Engineer: The target is a Bacillota protein containing a restriction system Mrr-like N-terminal domain, and the binder is a 69-residue minibinder.

Target sequence: MGHKNYYFPEKNVLKEATIEAIKELGGTATTQQINTKVAELLKLSEEILTLEDESGIGTMYEYRMRWIRTELKGKILNPKRGIWVLPEDKE

Starting binder: NEAVEELVDYRYSYAGMLSDKEVKKLDDKFWEKMAKEGQRYRREQGLSLYTKKEIKEAIKKIKAILAAQ

Modelled complex:
Amino acid sequence: MGHKNYYFPEKNVLKEATIEAIKELGGTATTQQINTKVAELLKLSEEILTLEDESGIGTMYEYRMRWIRTELKGKILNPKRGIWVLPEDKE
Amino acid sequence: NEAVEELVDYRYSYAGMLSDKEVKKLDDKFWEKMAKEGQRYRREQGLSLYTKKEIKEAIKKIKAILAAQ
């Protein structure tokens, strides 16, 4: 039972869910749409989604997802702030 | 430098919801907070922290990118 340290899914799980989320959203999605869809796909608990982030405004989930999207450079594209697009290639 | 590029890329996520007007109002506190998140990330990954030079260079590049929009 984790009281103050909750384990988020591993990075690879979050990365795969992020790509799938954009795909399900039609190949283009806002940051908020992605975070919401990933939470649905992975069935993340409300407890995980509401953990407060120590370093800034927002939640731990939002912090982790910022780095997940950053690490996905080249696999997802960011043509405009807040907008994420799957490359036009195969999938 | 890969470290500089990592922070430069982080701008997409960190500033992602800001309007063009809000971007023009960014101050040193905003950049310090972003750098702190970068250092936290490095710590979490078990990597060497960003140097002050790398942070300074990354912020300079990000500012230029945002200004060019």

Where do they meet?

Analyst: The site includes the target's helical residues Y63, R66, W67 and R69, its strand residue W84, and loops around D53 to I57 and K73 to G82. Every structure and effect here comes from comparing computed predictions, not from measurement. The reference is the best design so far.

Engineer: Binder E37, in helix 3, rests on target Y63 and forms a salt bridge with R66, close to the like-charged D53. Does E37->Q compromise binding relative to the start?

Analyst: Yes, predicted binding suffers badly. No reliable pose emerges, so contacts cannot explain why this design reacts so poorly.

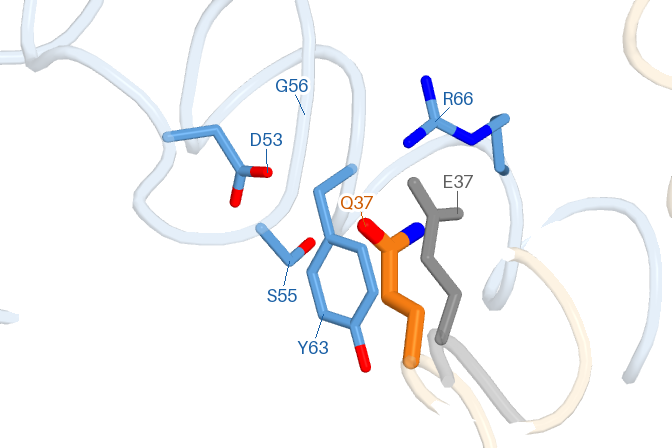
E37->Q is overlaid on the earlier pose near target D53, Y63 and R66, with the old side chain gray, the new orange and target residues blue. In every panel, a dashed line is a polar contact in that particular model; the text goes by what most predictions agree on, which may be fewer bonds.

Engineer: Binder S13, in helix 1, touches target R66 and hydrogen-bonds to its backbone; M34, in helix 3, has no steady contact. Does S13->D + M34->L strengthen the binder's hold?

Analyst: Yes, greatly, in the prediction, and this becomes the reference. D13 forms a salt bridge with target R69 and lies against R66 and W84, while L34 grazes target I57. Binder Y12 gains contacts with target K80 and R81, though binder Y10 and G16 lose some. An acid plausibly suits this arginine-rich patch, but this mutant cannot separate the replacements.

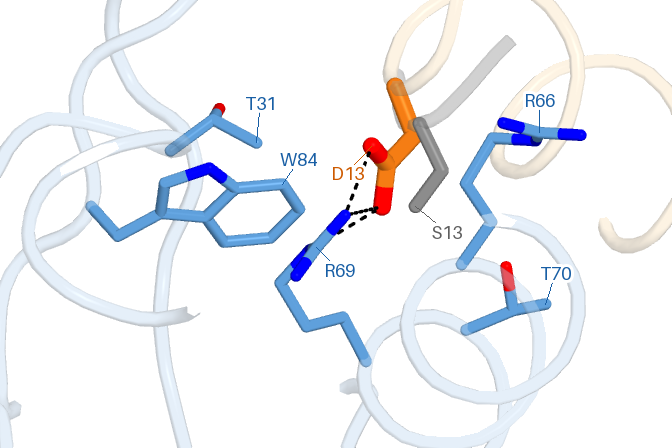
S13->D is shown with target R66, R69 and W84.

Engineer: The backbone of binder loop residue L18 hydrogen-bonds to target R81, and K33, in helix 3, leans on target I57. Rate L18->E + K33->V.

Analyst: Very harmful, most likely. The mutant has no dependable predicted pose, and either replacement could be responsible.

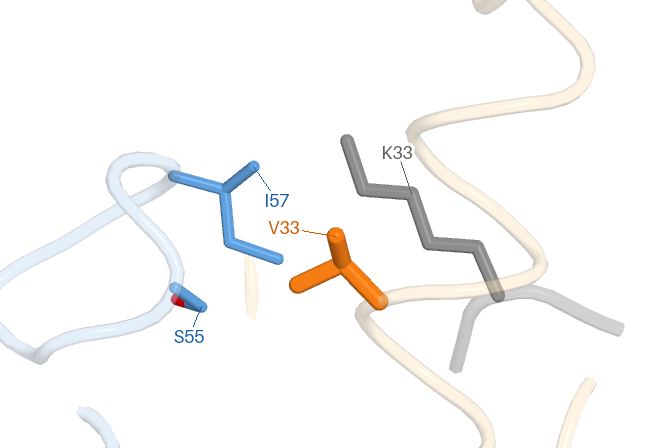
K33->V is shown with target S55 and I57.

Engineer: Binder G38, in helix 3, just brushes target W67. Your verdict on G38->I: tighter, looser or the same?

Analyst: Much looser, as modelled. Isoleucine settles against W67, but binder Y41 stops packing against target E71. The added bulk may keep the helix from seating closely.

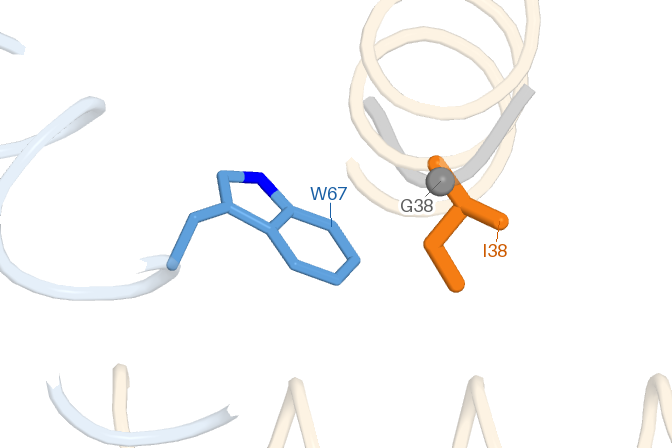
G38->I appears beside target W67.

Engineer: Binder E6, in helix 1, lies against target W67. Is the E6->V mutant a stronger binder than the reference?

Analyst: No, it is predicted to be weaker. Valine still touches W67, so the contacts leave this unexplained. Its lower helix propensity might contribute.

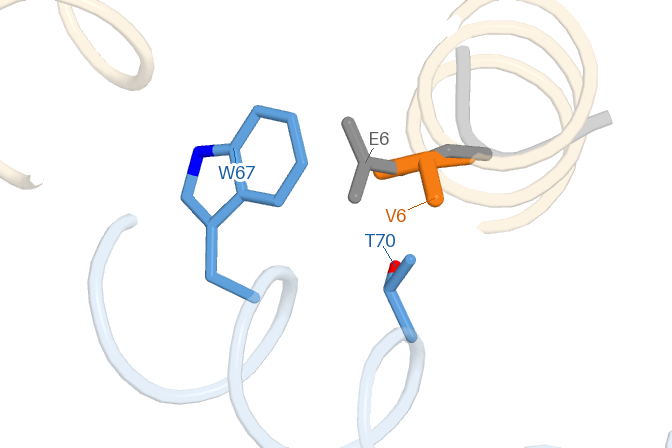
E6->V appears with target W67 and T70.

Engineer: Back to binder K33, against target I57. Would K33->Y be a step backward?

Analyst: Yes, computed binding worsens sharply. Tyrosine keeps the I57 contact and adds packing and a hydrogen bond with target S55. Those contacts don't account for the loss, and they show that adding interactions need not help.

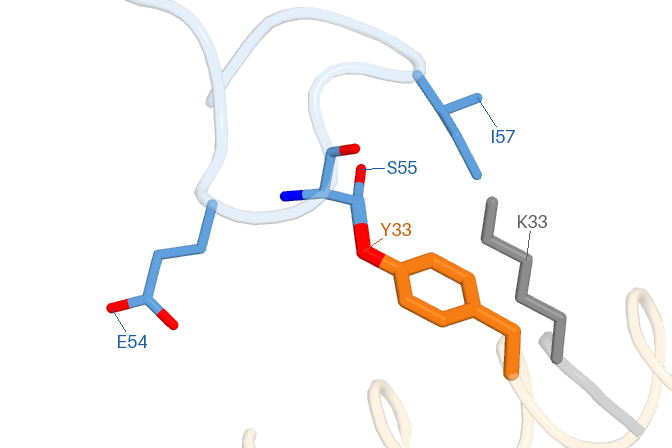
K33->Y is drawn with target E54, S55 and I57.

Engineer: Binder E37 still pairs with target R66 and touches Y63. Does E37->F compromise binding?

Analyst: Yes, severely, according to the prediction, which yields no trustworthy pose. A large nonpolar ring probably fits poorly between the target's charged D53 and R66.

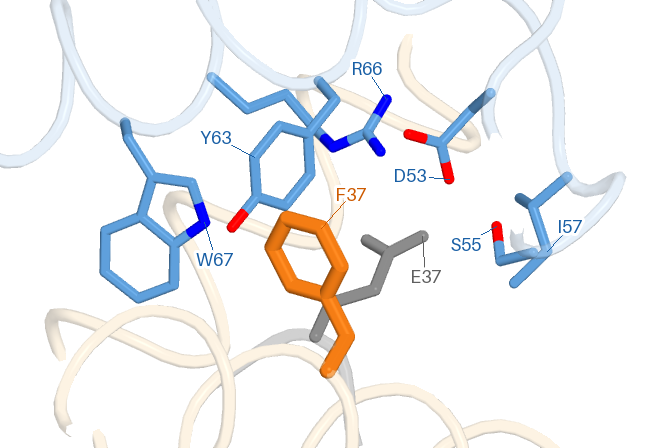
E37->F is overlaid on the earlier pose near target D53, Y63 and R66.

Engineer: Binder Q45, in helix 3, hydrogen-bonds to target K11. Does Q45->E strengthen the hold?

Analyst: Yes, predicted binding strengthens, and the reference now carries E45. It forms a salt bridge with K11, apparently outweighing repulsion from nearby target E71. Binder Y10 also regains a hydrogen bond to target W67, and binder E37 reaches target I57.

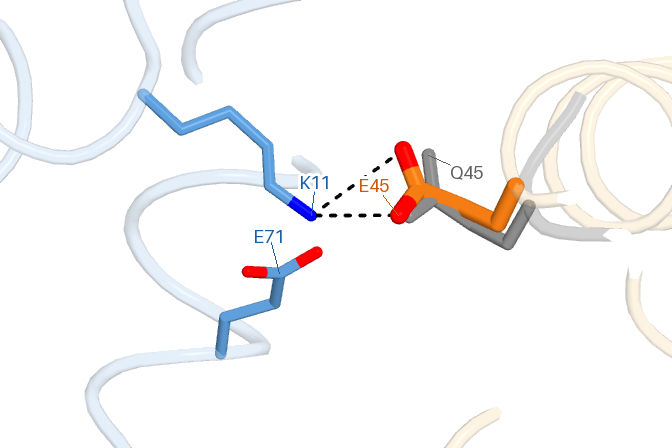
Q45->E is shown with target K11 and E71.

Engineer: Binder K53, in helix 4, makes no lasting contact with the target. How do you rate K53->A?

Analyst: Neutral, most likely, so the reference keeps lysine. Alanine makes no steady contact either, which probably explains why the prediction hardly moves.

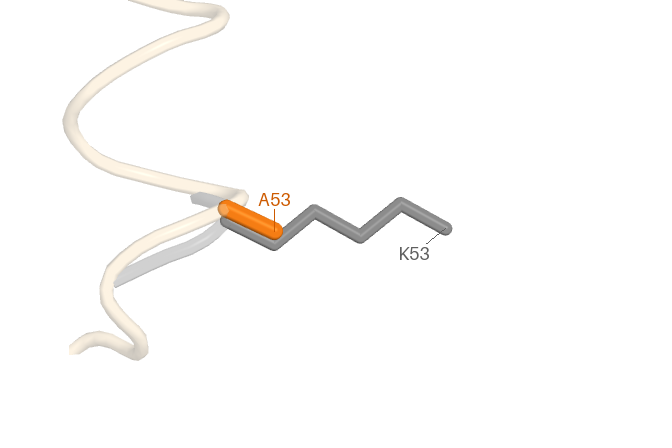
K53->A is shown with no target residue near enough to draw.

Engineer: Binder E37 now touches target S55, I57 and Y63, hydrogen-bonds to S55 and pairs with R66, still near D53. Give a verdict on E37->Q here: tighter, looser or the same?

Analyst: Tighter, as predicted, making this the new reference. Q37 hydrogen-bonds to target D53, S55, R66 and the backbone of I57, and binder E5 gains a salt bridge with target K73. The neutral amide both donates and accepts hydrogen bonds, and plausibly relieves repulsion from D53. Yet the same replacement fares far worse in the starting design, so its benefit seems to depend on some or all of the replacements kept since.

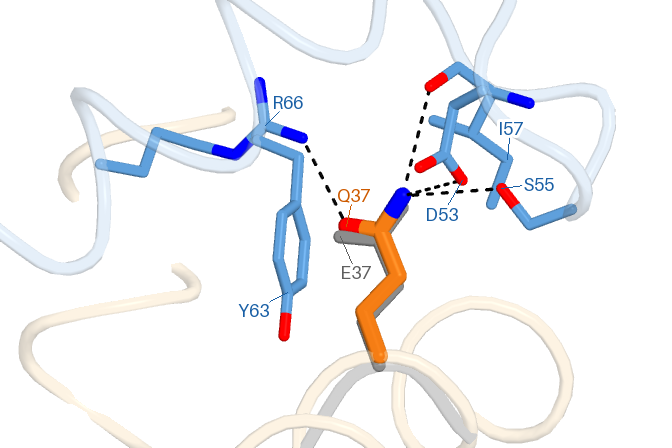
E37->Q is shown among target D53, S55, I57, Y63 and R66.

Engineer: Binder D20, in helix 2, forms a salt bridge with target R81. Is the D20->Y mutant stronger than the reference?

Analyst: No, it is modelled as far weaker. Tyrosine rests on R81 without pairing with its charge, binder Y12 loses contacts with target K80 and R81, and binder M17 leaves target T31. The salt bridge may hold this whole region in place.

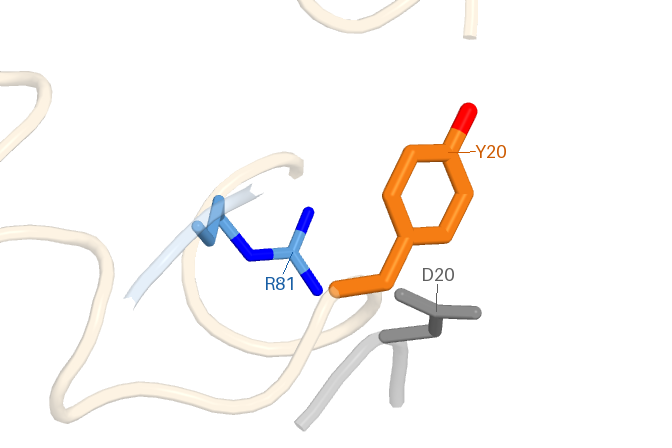
D20->Y appears beside target R81, with the old binder overlaid on the new pose.

Engineer: Binder loop residue S19 skims target R81, while Q37 holds its hydrogen-bond network. Would S19->V + Q37->P be a step backward?

Analyst: Yes, a large one in predicted binding, with no credible pose. Proline would erase that network and could distort helix 3, though the valine's share is unknown.

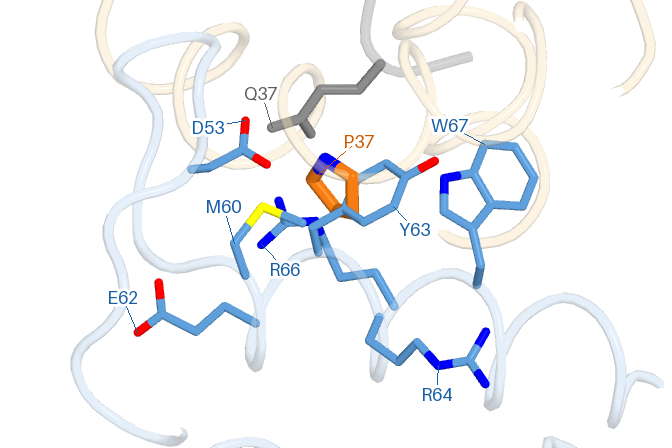
Q37->P is overlaid on the earlier pose near target D53, Y63 and R66.

Engineer: Binder L34 now sits against target I57. Does L34->P compromise binding?

Analyst: Yes, the computed loss is large, and no reliable pose remains. Proline lacks the backbone hydrogen that helical bonding needs, so it probably disrupts helix 3.

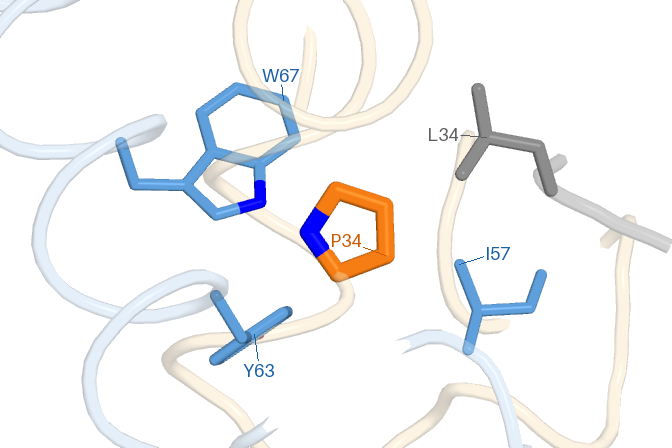
L34->P is overlaid on the earlier pose near target I57, Y63 and W67.

Engineer: Binder A15, in helix 1, and L18 both hydrogen-bond to target R81 through their backbones. Does A15->D + L18->Q strengthen the hold?

Analyst: No, expected binding gets much weaker. Both bonds persist and D15 lies against R81, but binder Q69 loses its bond to that arginine. Binder Q37 also releases the target's I57 backbone, and binder R40 stops packing against target E54. The binder may shift overall, though neither replacement can be singled out.

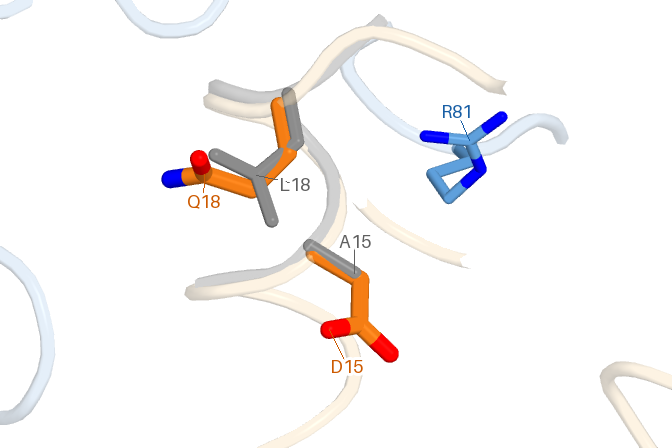
A15->D + L18->Q is drawn with target R81.

Engineer: Take binder L34 again, against target I57. Rate L34->M.

Analyst: Most likely neutral for predicted binding, so leucine stays. Methionine, also hydrophobic, touches I57 too. Since this restores the starting residue, S13->D probably supplies most of the earlier joint gain.

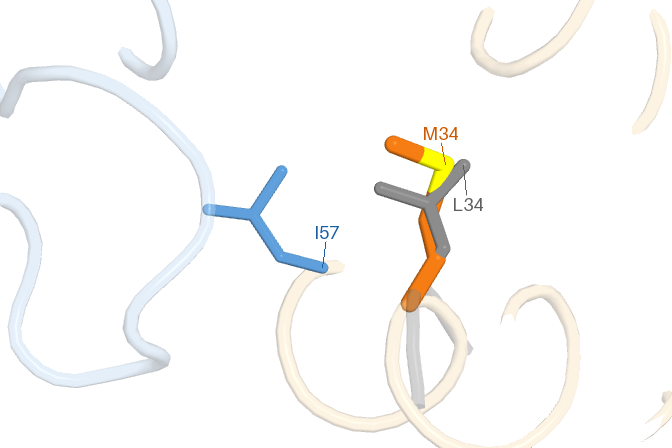
L34->M appears beside target I57.

Engineer: Binder Y10, in helix 1, lies against target R66 and W67 and hydrogen-bonds to both. Is Y10->F tighter, looser or the same?

Analyst: Far looser, in the prediction. The ring touches target Y63, R66 and W67, but the hydrogen bonds are gone. Binder Q37 gains packing against target S55 while losing its bond to the I57 backbone. The tyrosine hydroxyl apparently provides anchoring that packing cannot replace.

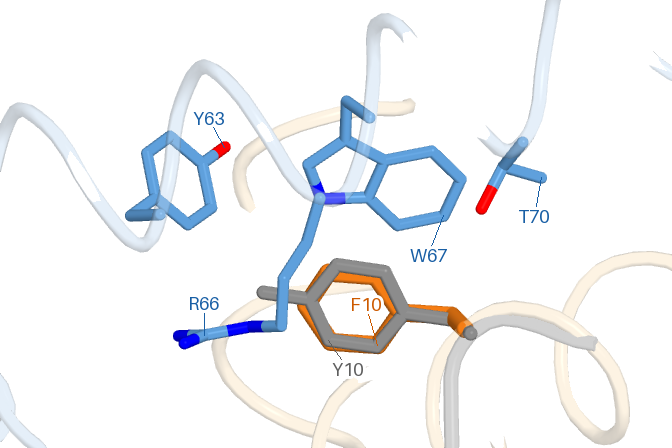
Y10->F is shown with target Y63, R66, W67 and T70.

Engineer: Which design comes out best overall?

Analyst: The one carrying S13->D + M34->L + E37->Q + Q45->E. It is predicted to bind far better than the start, with a confidently modelled interface.

Final binder: NEAVEELVDYRYDYAGMLSDKEVKKLDDKFWEKLAKQGQRYRREEGLSLYTKKEIKEAIKKIKAILAAQ

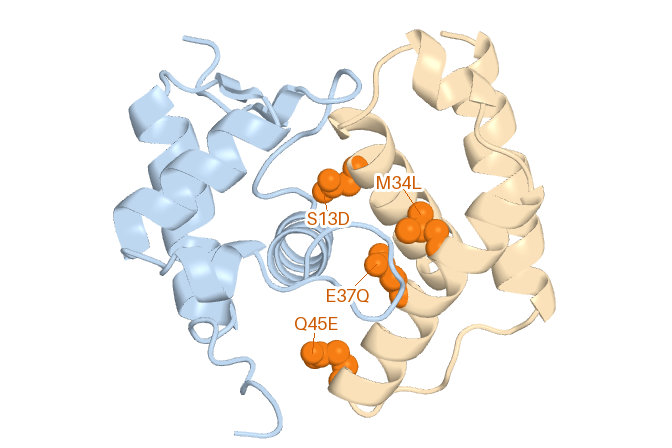
The whole final complex shows the target in pale blue, the binder in pale orange and side chains that differ from the start as orange spheres.

Engineer: What does this target want from a binder?

Analyst: The predictions favor acids facing its basic residues: binder D13 at target R69, D20 at R81 and E45 at K11. They favor tyrosine at binder position 10, with its hydroxyl available to target R66 and W67, and either leucine or methionine at 34, against target I57. Binder position 37 suits a polar side chain, with glutamine preferred over glutamate only in the design carrying the other kept replacements.

They disfavor proline in binder helix 3, a bulky isoleucine in place of G38, valine at 6, and the aromatic rings tried at 20, 33 and 37. They also favor leaving the binder's stretch from A15 to S19, beside target R81, as it is, although that evidence comes only from paired replacements.